Nanobody substitutions against the ribosomal silencing factor RsfS

The target is RsfS from an unclassified Candidatus Omnitrophota bacterium: MQPKRIALLSRDAALDKKAENPVILDVGKLTSVARYFVITHGNSDRHVKAIAENIIDTAKSKHLKVYHREGLEDGRWVLLDLGNVLVHVFYRETRDFYGLERLWGDAKKV

The starting nanobody, numbered sequentially like the target: QVQLQESGGGLVQAGGSLRLSCAASGSSISNAIVGWYRQAPGKQREFVAISVGKYTFYAGSVKGRFTISRDNAKNTVYLQMNSLEPEDTAVYYCNVYKNKEDYWGQGTQVTVSA

In silico complex, binder last:
């Protein structure tokens, strides 16, 4: 599956669990760690976990490999490595604190 | 409770290098999100570098010049700062996030002269 479709799939899976303000950033010209970042947030640690778990389950149902997952038990910043797509699910206040969107302000939004 | 102690700051000429250390005690940092932040006079504290799992992220202004690392055996976080510029002058703070709590050090002054 092409990286852009993986990013869109991840965004849609997040929205199915009512994730807030999802953004897809094309970071391919800015970093080698991924082509796209998908960034969203939930309003509690349980909500963040539910969003992240639905993204994992959706990827699995589409036979996509989840290469790495970080922070799932804590629910403050969950990072899911889907290869060329890094998904970031934050607790709401943590999203602004780390400010990944501001750091990648030159990235093209999808 | 995690207690953090920064060291390694000081005065350096432009183009020089410094290595900041942040020694943690009270709990292990091995599963923590760790980072460096800085605050220049009259400005808000700003993000410099974060380490989460195997991933590192940097502010655009320091990318390629600064490197965050950690040594879990020494329970210590580092910031290697190369090619320093006067605009890097700030108090640098270590941050550890663990168990839904943010812990901050007292800060260490870095001053870069022209």
């Amino acid at each position: 599956m092409q990286p852009k479709r993986i990013a869109l799939l991840s965004r849609d899976a997040a929205l199915d669990k009512k994730a807030e303000n999802p953004v897809i950033l094309d970071v391919g010209k800015l970093t080698s760690v991924a082509r796209y970042f998908v960034i969203t947030h939930g309003n509690s640690d349980r909500h963040v976990k539910a969003i992240a778990e639905n993204i994992i389950d959706t990827a699995k149902s589409k036979h996509l490999k989840v290469y790495h997952r970080e922070g799932l038990e804590d629910g403050r910043w969950v990072l899911l490595d889907l290869g060329n797509v890094l998904v970031h699910v934050f607790y709401r206040e943590t999203r602004d604190f780390y400010g990944l969107e501001r750091l990648w302000g030159d990235a093209k939004k999808v | 409770q995690v207690q953090l102690q920064e060291s390694g700051g000081g005065l350096v000429q432009a183009g020089g290098s410094l290595r900041l250390s942040c020694a943690a005690s009270g709990s292990s940092i091995s599963n923590a999100i760790v980072g460096w932040y800085r605050q220049a006079p009259g400005k808000q504290r700003e993000f410099v570098a974060i380490s989460v799992g195997k991933y590192t992220f940097y502010a655009g202004s320091v990318k390629g010049r600064f490197t965050i690392s950690r040594d879990n055996a020494k329970n210590t976080v580092y910031l290697q700062m190369n090619s320093l510029e006067p605009e890097d002058t700030a108090v640098y703070y270590c941050n550890v996030y663990k168990n839904k709590e943010d812990y901050w050090g007292q800060g260490t002054q870095v001053t870069v002269s022209a």

All structures and binding effects here are model predictions, and experiments might show something different.

Round 1. The starting nanobody is the first reference, and it has no reliable pose from which to read contacts. Following I50→F in its CDR2, how does predicted binding compare? It is comparable. The larger, aromatic side chain leaves the pose unresolved and is not kept.

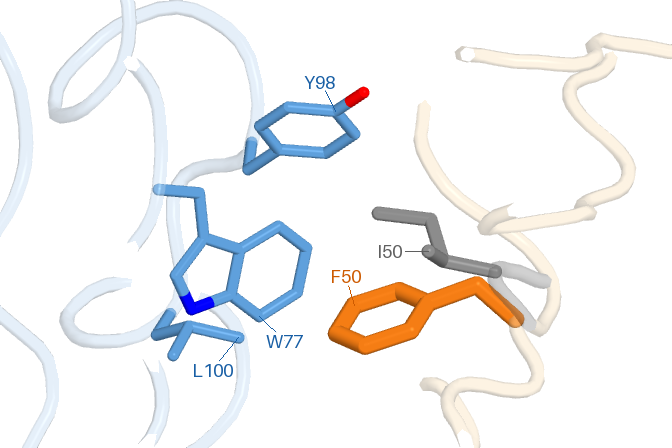
I50→F near target W77, Y98 and L100, with the old side chain gray, the new one orange and target residues blue. Dashes in these pictures mark polar contacts in a single prediction; the text goes by what most predictions agree on, which may be fewer bonds.

Round 2. The partners of binder Y55, also in CDR2, are equally uncertain. Does Y55→K make the nanobody stickier in the model? No, less sticky. Lysine trades a ring for a flexible, charged chain, but without a trustworthy pose the loss has no structural explanation.

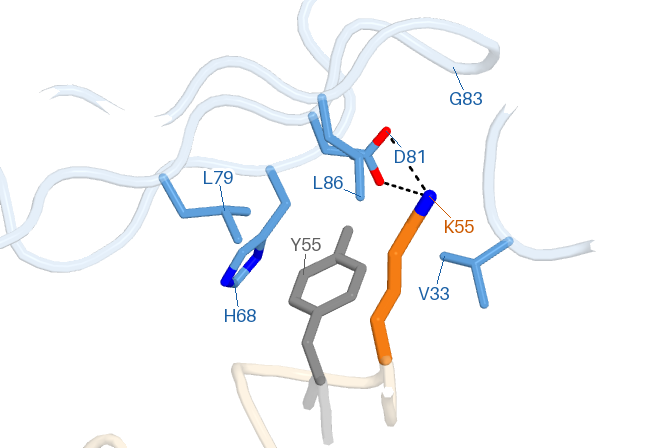
Y55→K with target H68, L79, D81 and L86.

Round 3. Binder V52 is a small CDR2 residue with no established contacts. Does V52→Y reduce predicted affinity? No, it raises it greatly, and this design becomes the reference. A credible pose appears, with Y52 lying against target E70, W77 and L79 and hydrogen bonding to the backbone of G71 and W77. Tyrosine probably anchors the loop by combining a broad packing surface with a polar tip, both of which valine lacks.

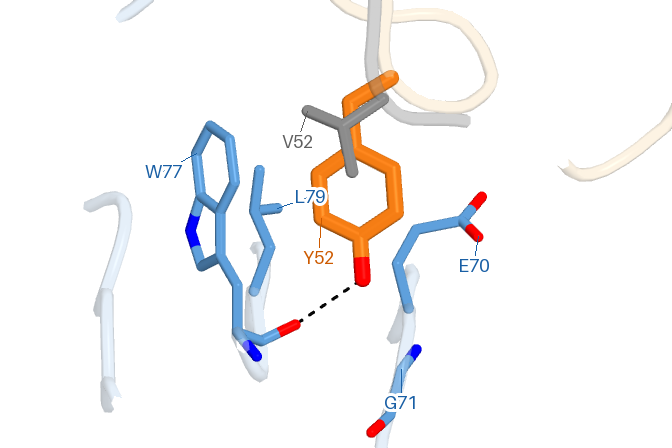
V52→Y with target E70, G71, W77 and L79.

Round 4. In CDR3, binder N95 only grazes target F97. Does N95→R raise computed binding? It doesn't; it lowers it sharply, and the pose becomes unreliable again. A long, charged arginine may not fit where the compact asparagine sits, though so faint an original contact explains little.

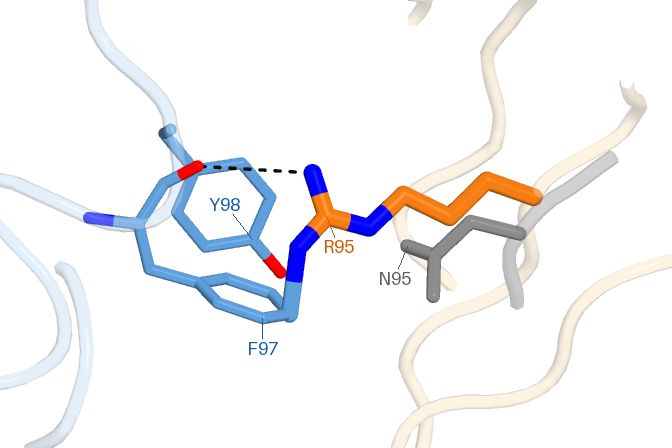
N95→R with target F97 and Y98.

Round 5. Binder F57, in CDR2, rests against target F37, W77, L79, H88 and W104. What happens to predicted binding with F57→M? It decreases. Methionine retains only the contact with W77, suggesting that in this setting it cannot cover the largely aromatic patch as the ring does.

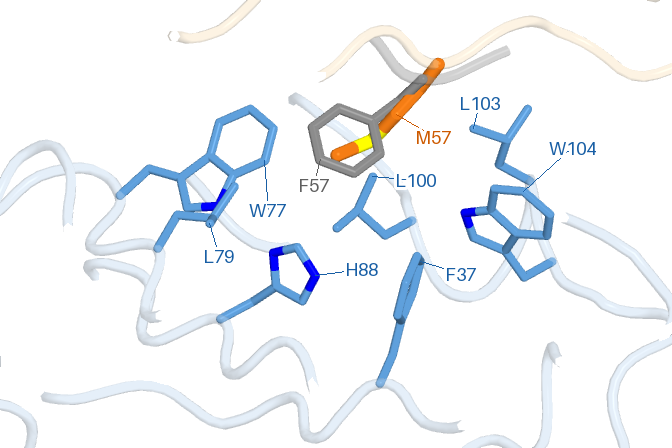
F57→M with target F37, W77, L79, H88 and W104.

Round 6. Binder T56, next door, has no lasting contact with the target. Would T56→A be worth keeping for binding? Not especially; the prediction barely changes. Alanine finds no partner either, so this side chain seems to contribute little, and threonine stays.

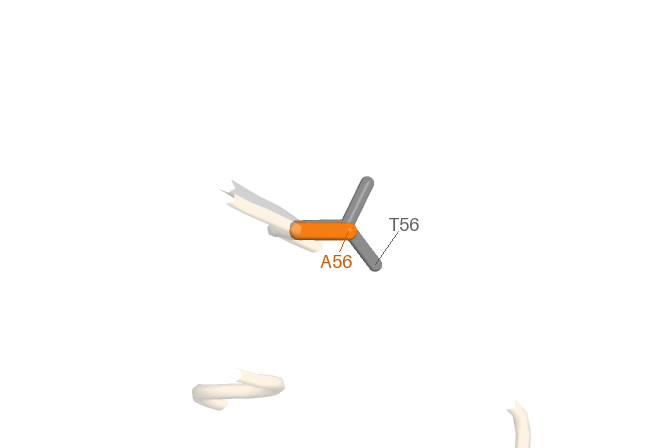
T56→A, with no target residue close enough to draw.

Round 7. Binder D102, in CDR3, forms a salt bridge with target R76. After D102→N, how does modelled binding compare with the reference? It is about the same, and aspartate stays. The neutral asparagine gives up the bridge and just brushes target F97. Binder K100 loses a hydrogen bond to the backbone of target D74 but settles against D74 and R76. Either the bridge is worth little here or the new packing offsets its loss.

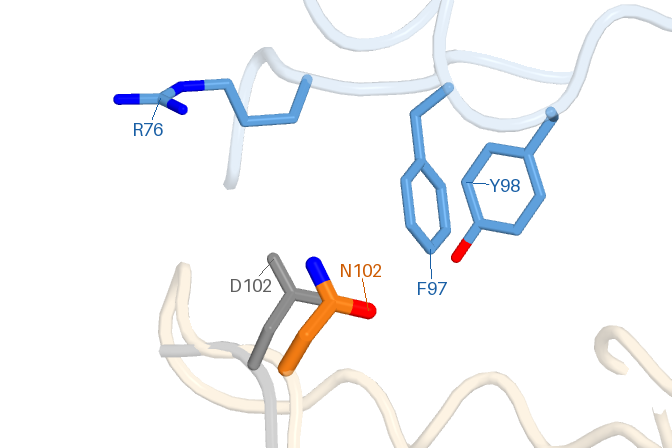
D102→N with target R76, F97 and Y98.

Round 8. Binder Y97, in CDR3, lies against target D74 and R76 and hydrogen bonds to D74. Is the nanobody predicted to be stickier with Y97→F? No, less sticky. The ring still meets R76, but the contacts with D74 disappear, as does the bond from binder K100 to that residue's backbone. The hydroxyl probably helps seat CDR3 on this charged surface.

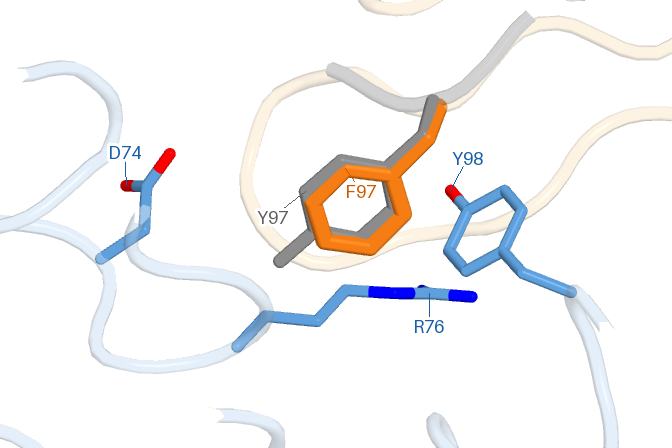
Y97→F with target D74, R76 and Y98.

Round 9. Binder Y58, in CDR2, skims target W104, while binder Y97 engages D74 and R76. Does Y58→R + Y97→K reduce predicted affinity? Yes, severely, and no dependable pose remains. Lysine loses the ring and may bring positive charge too near target R76, but this round alone cannot separate the substitutions.

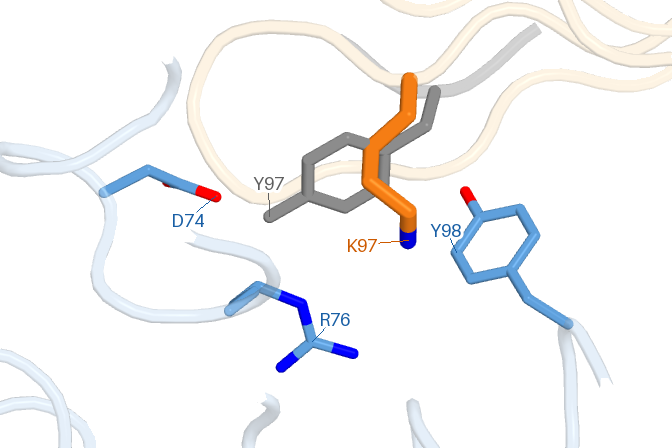
Y97→K with target D74, R76 and Y98.

Round 10. Now take Y58→R alone, replacing the tyrosine that skims target W104. Does it raise modelled binding? It doesn't; binding is flat, and the reference stands. Arginine makes no persistent contact, so the position appears peripheral. This points to Y97→K as the main cause of the previous loss.

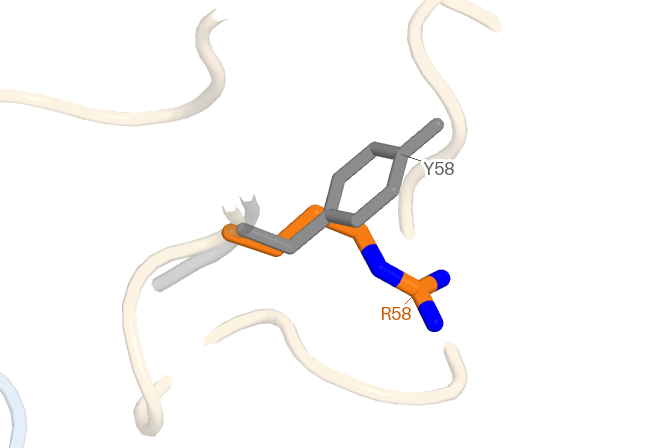
Y58→R, with no target residue near enough to show.

Round 11. Binder K54, in CDR2, leans on target H68, and binder Y97 on D74 and R76. What does K54→H + Y97→E do to predicted binding? It decreases it. H54 still meets target H68, and E97 forms a salt bridge with R76 but loses D74. Binder K100 again trades its backbone hydrogen bond for packing. Glutamate may suit R76 while repelling the acidic D74, although the histidine could share the blame.

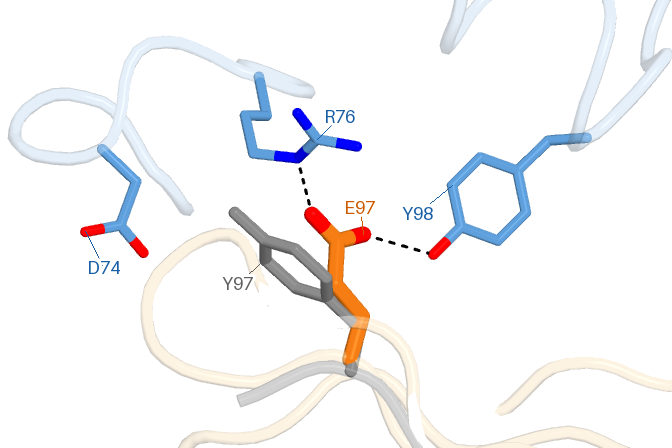
Y97→E with target D74, R76 and Y98.

Round 12. Binder I33, in CDR1, sits against target W77 and Y98, and binder Y97 has its usual partners, D74 and R76. Would I33→L + Y97→Q be worth adopting? No, computed binding declines steeply. L33 keeps the same partners, but Q97 turns to target Y98, packing and hydrogen bonding there. The bridge from binder D102 to R76 and the bond from K100 to D74 both vanish. A disturbed CDR3 is a plausible cause, though neither substitution is tested alone.

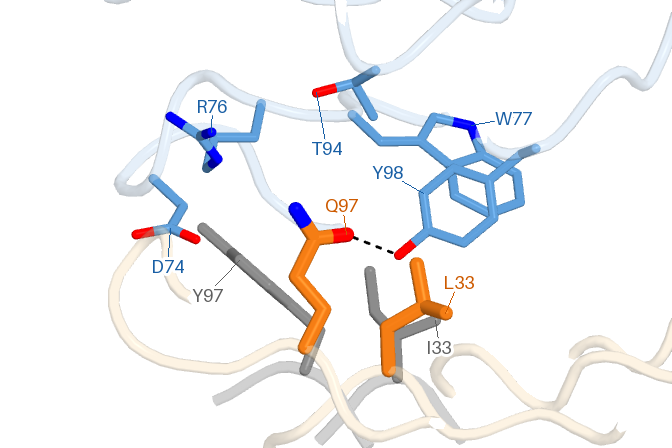
I33→L + Y97→Q with target D74, R76, W77 and Y98.

Round 13. Binder Y55 touches target H68, L79, D81 and L86 and hydrogen bonds to D81, while binder F57 covers F37, W77, L79, H88 and W104. Following Y55→L + F57→M, how does the nanobody compare with the reference? It is predicted to bind far better and becomes the new reference. L55 moves onto target W77 and W104, and M57 spans W77, Y98, L100, L103 and W104. Binder K54 leaves H68 for D81 and the backbone of V33, and Y52 adds a bond to the backbone of E70. Since F57→M alone is unfavorable, leucine seems to let CDR2 reseat so that methionine reaches the hydrophobic helical residues. Leucine's effect without methionine is unknown.

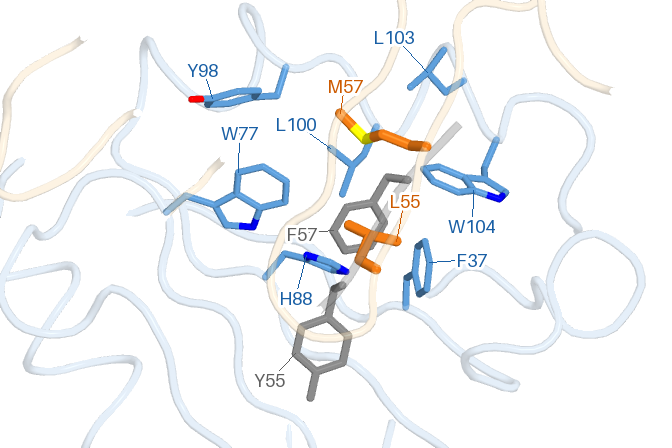
Y55→L + F57→M with target W77, Y98, L100, L103 and W104.

Round 14. Binder L55 now nestles against target W77 and W104. Does L55→F make the nanobody stickier in the model? No, much less sticky. Phenylalanine keeps those partners and also reaches F37, L86, H88 and L100, but binder M57 loses target W77 and I33 loses Y98. The bulky ring probably displaces its neighbors, so touching more of the target need not mean fitting it better.

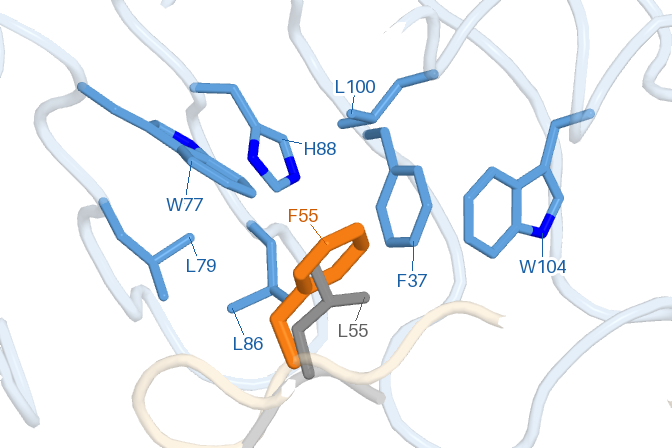
L55→F with target F37, W77, L86, H88, L100 and W104.

Round 15. In the reference, binder Y58 grazes target L103 and D102 is salt bridged to R76. Does Y58→L + D102→E reduce predicted affinity? Yes, it does. L58 still only grazes L103, E102 hardly reaches R76, and binder M57 slips off target W77 and Y98. The longer acid may be poorly placed, but the weaker CDR2 packing could matter as much, and neither substitution is isolated.

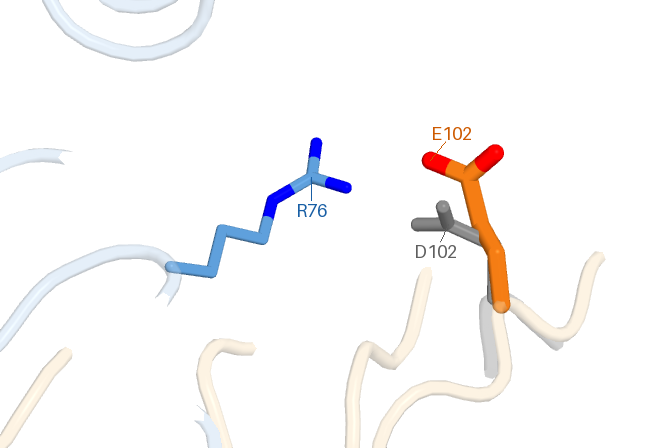
D102→E with target R76.

Round 16. Binder D102 pairs with target R76 in the reference. Does D102→R raise modelled binding? It doesn't; it lowers it greatly. Arginine abandons R76, lying against target F97 and hydrogen bonding to Y98. Binder Y52 loses its bond to E70, and M57 loses W77. Because neutral asparagine is tolerated in the earlier reference, added bulk and repulsion from R76 are likelier causes than the missing bridge alone.

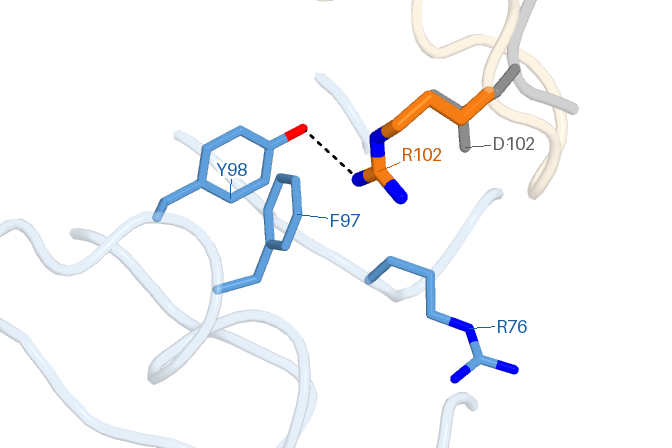
D102→R with target R76, F97 and Y98.

The best design comes from round 13, carries V52→Y + Y55→L + F57→M, and is predicted to bind far better than the start, with a confident interface: QVQLQESGGGLVQAGGSLRLSCAASGSSISNAIVGWYRQAPGKQREFVAISYGKLTMYAGSVKGRFTISRDNAKNTVYLQMNSLEPEDTAVYYCNVYKNKEDYWGQGTQVTVSA

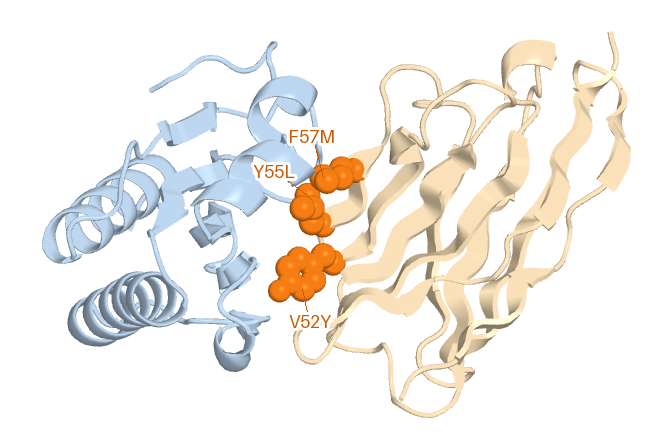
The final complex, with the target pale blue, the nanobody pale orange and the side chains that differ from the start as orange spheres.

The predictions favor a binder built around target W77 and the hydrophobic surface of Y98, L100, L103 and W104. CDR2 carries most of this interface, with tyrosine at 52 to pack and bond to the target backbone, and leucine at 55 paired with a flexible methionine at 57. Binder I33, F47 and I50 add nonpolar packing, while K54 forms a salt bridge with target D81.

In CDR3, the predictions favor tyrosine at 97 against target D74 and R76, since every design replacing it fares worse. Binder K100 pairs with target D45 and D102 with R76, although the latter bridge may be dispensable. Binder positions 56 and 58 appear to offer little. The modelled results argue against lysine or phenylalanine at 55, methionine at 57 while 55 remains tyrosine, and arginine at 95 or 102.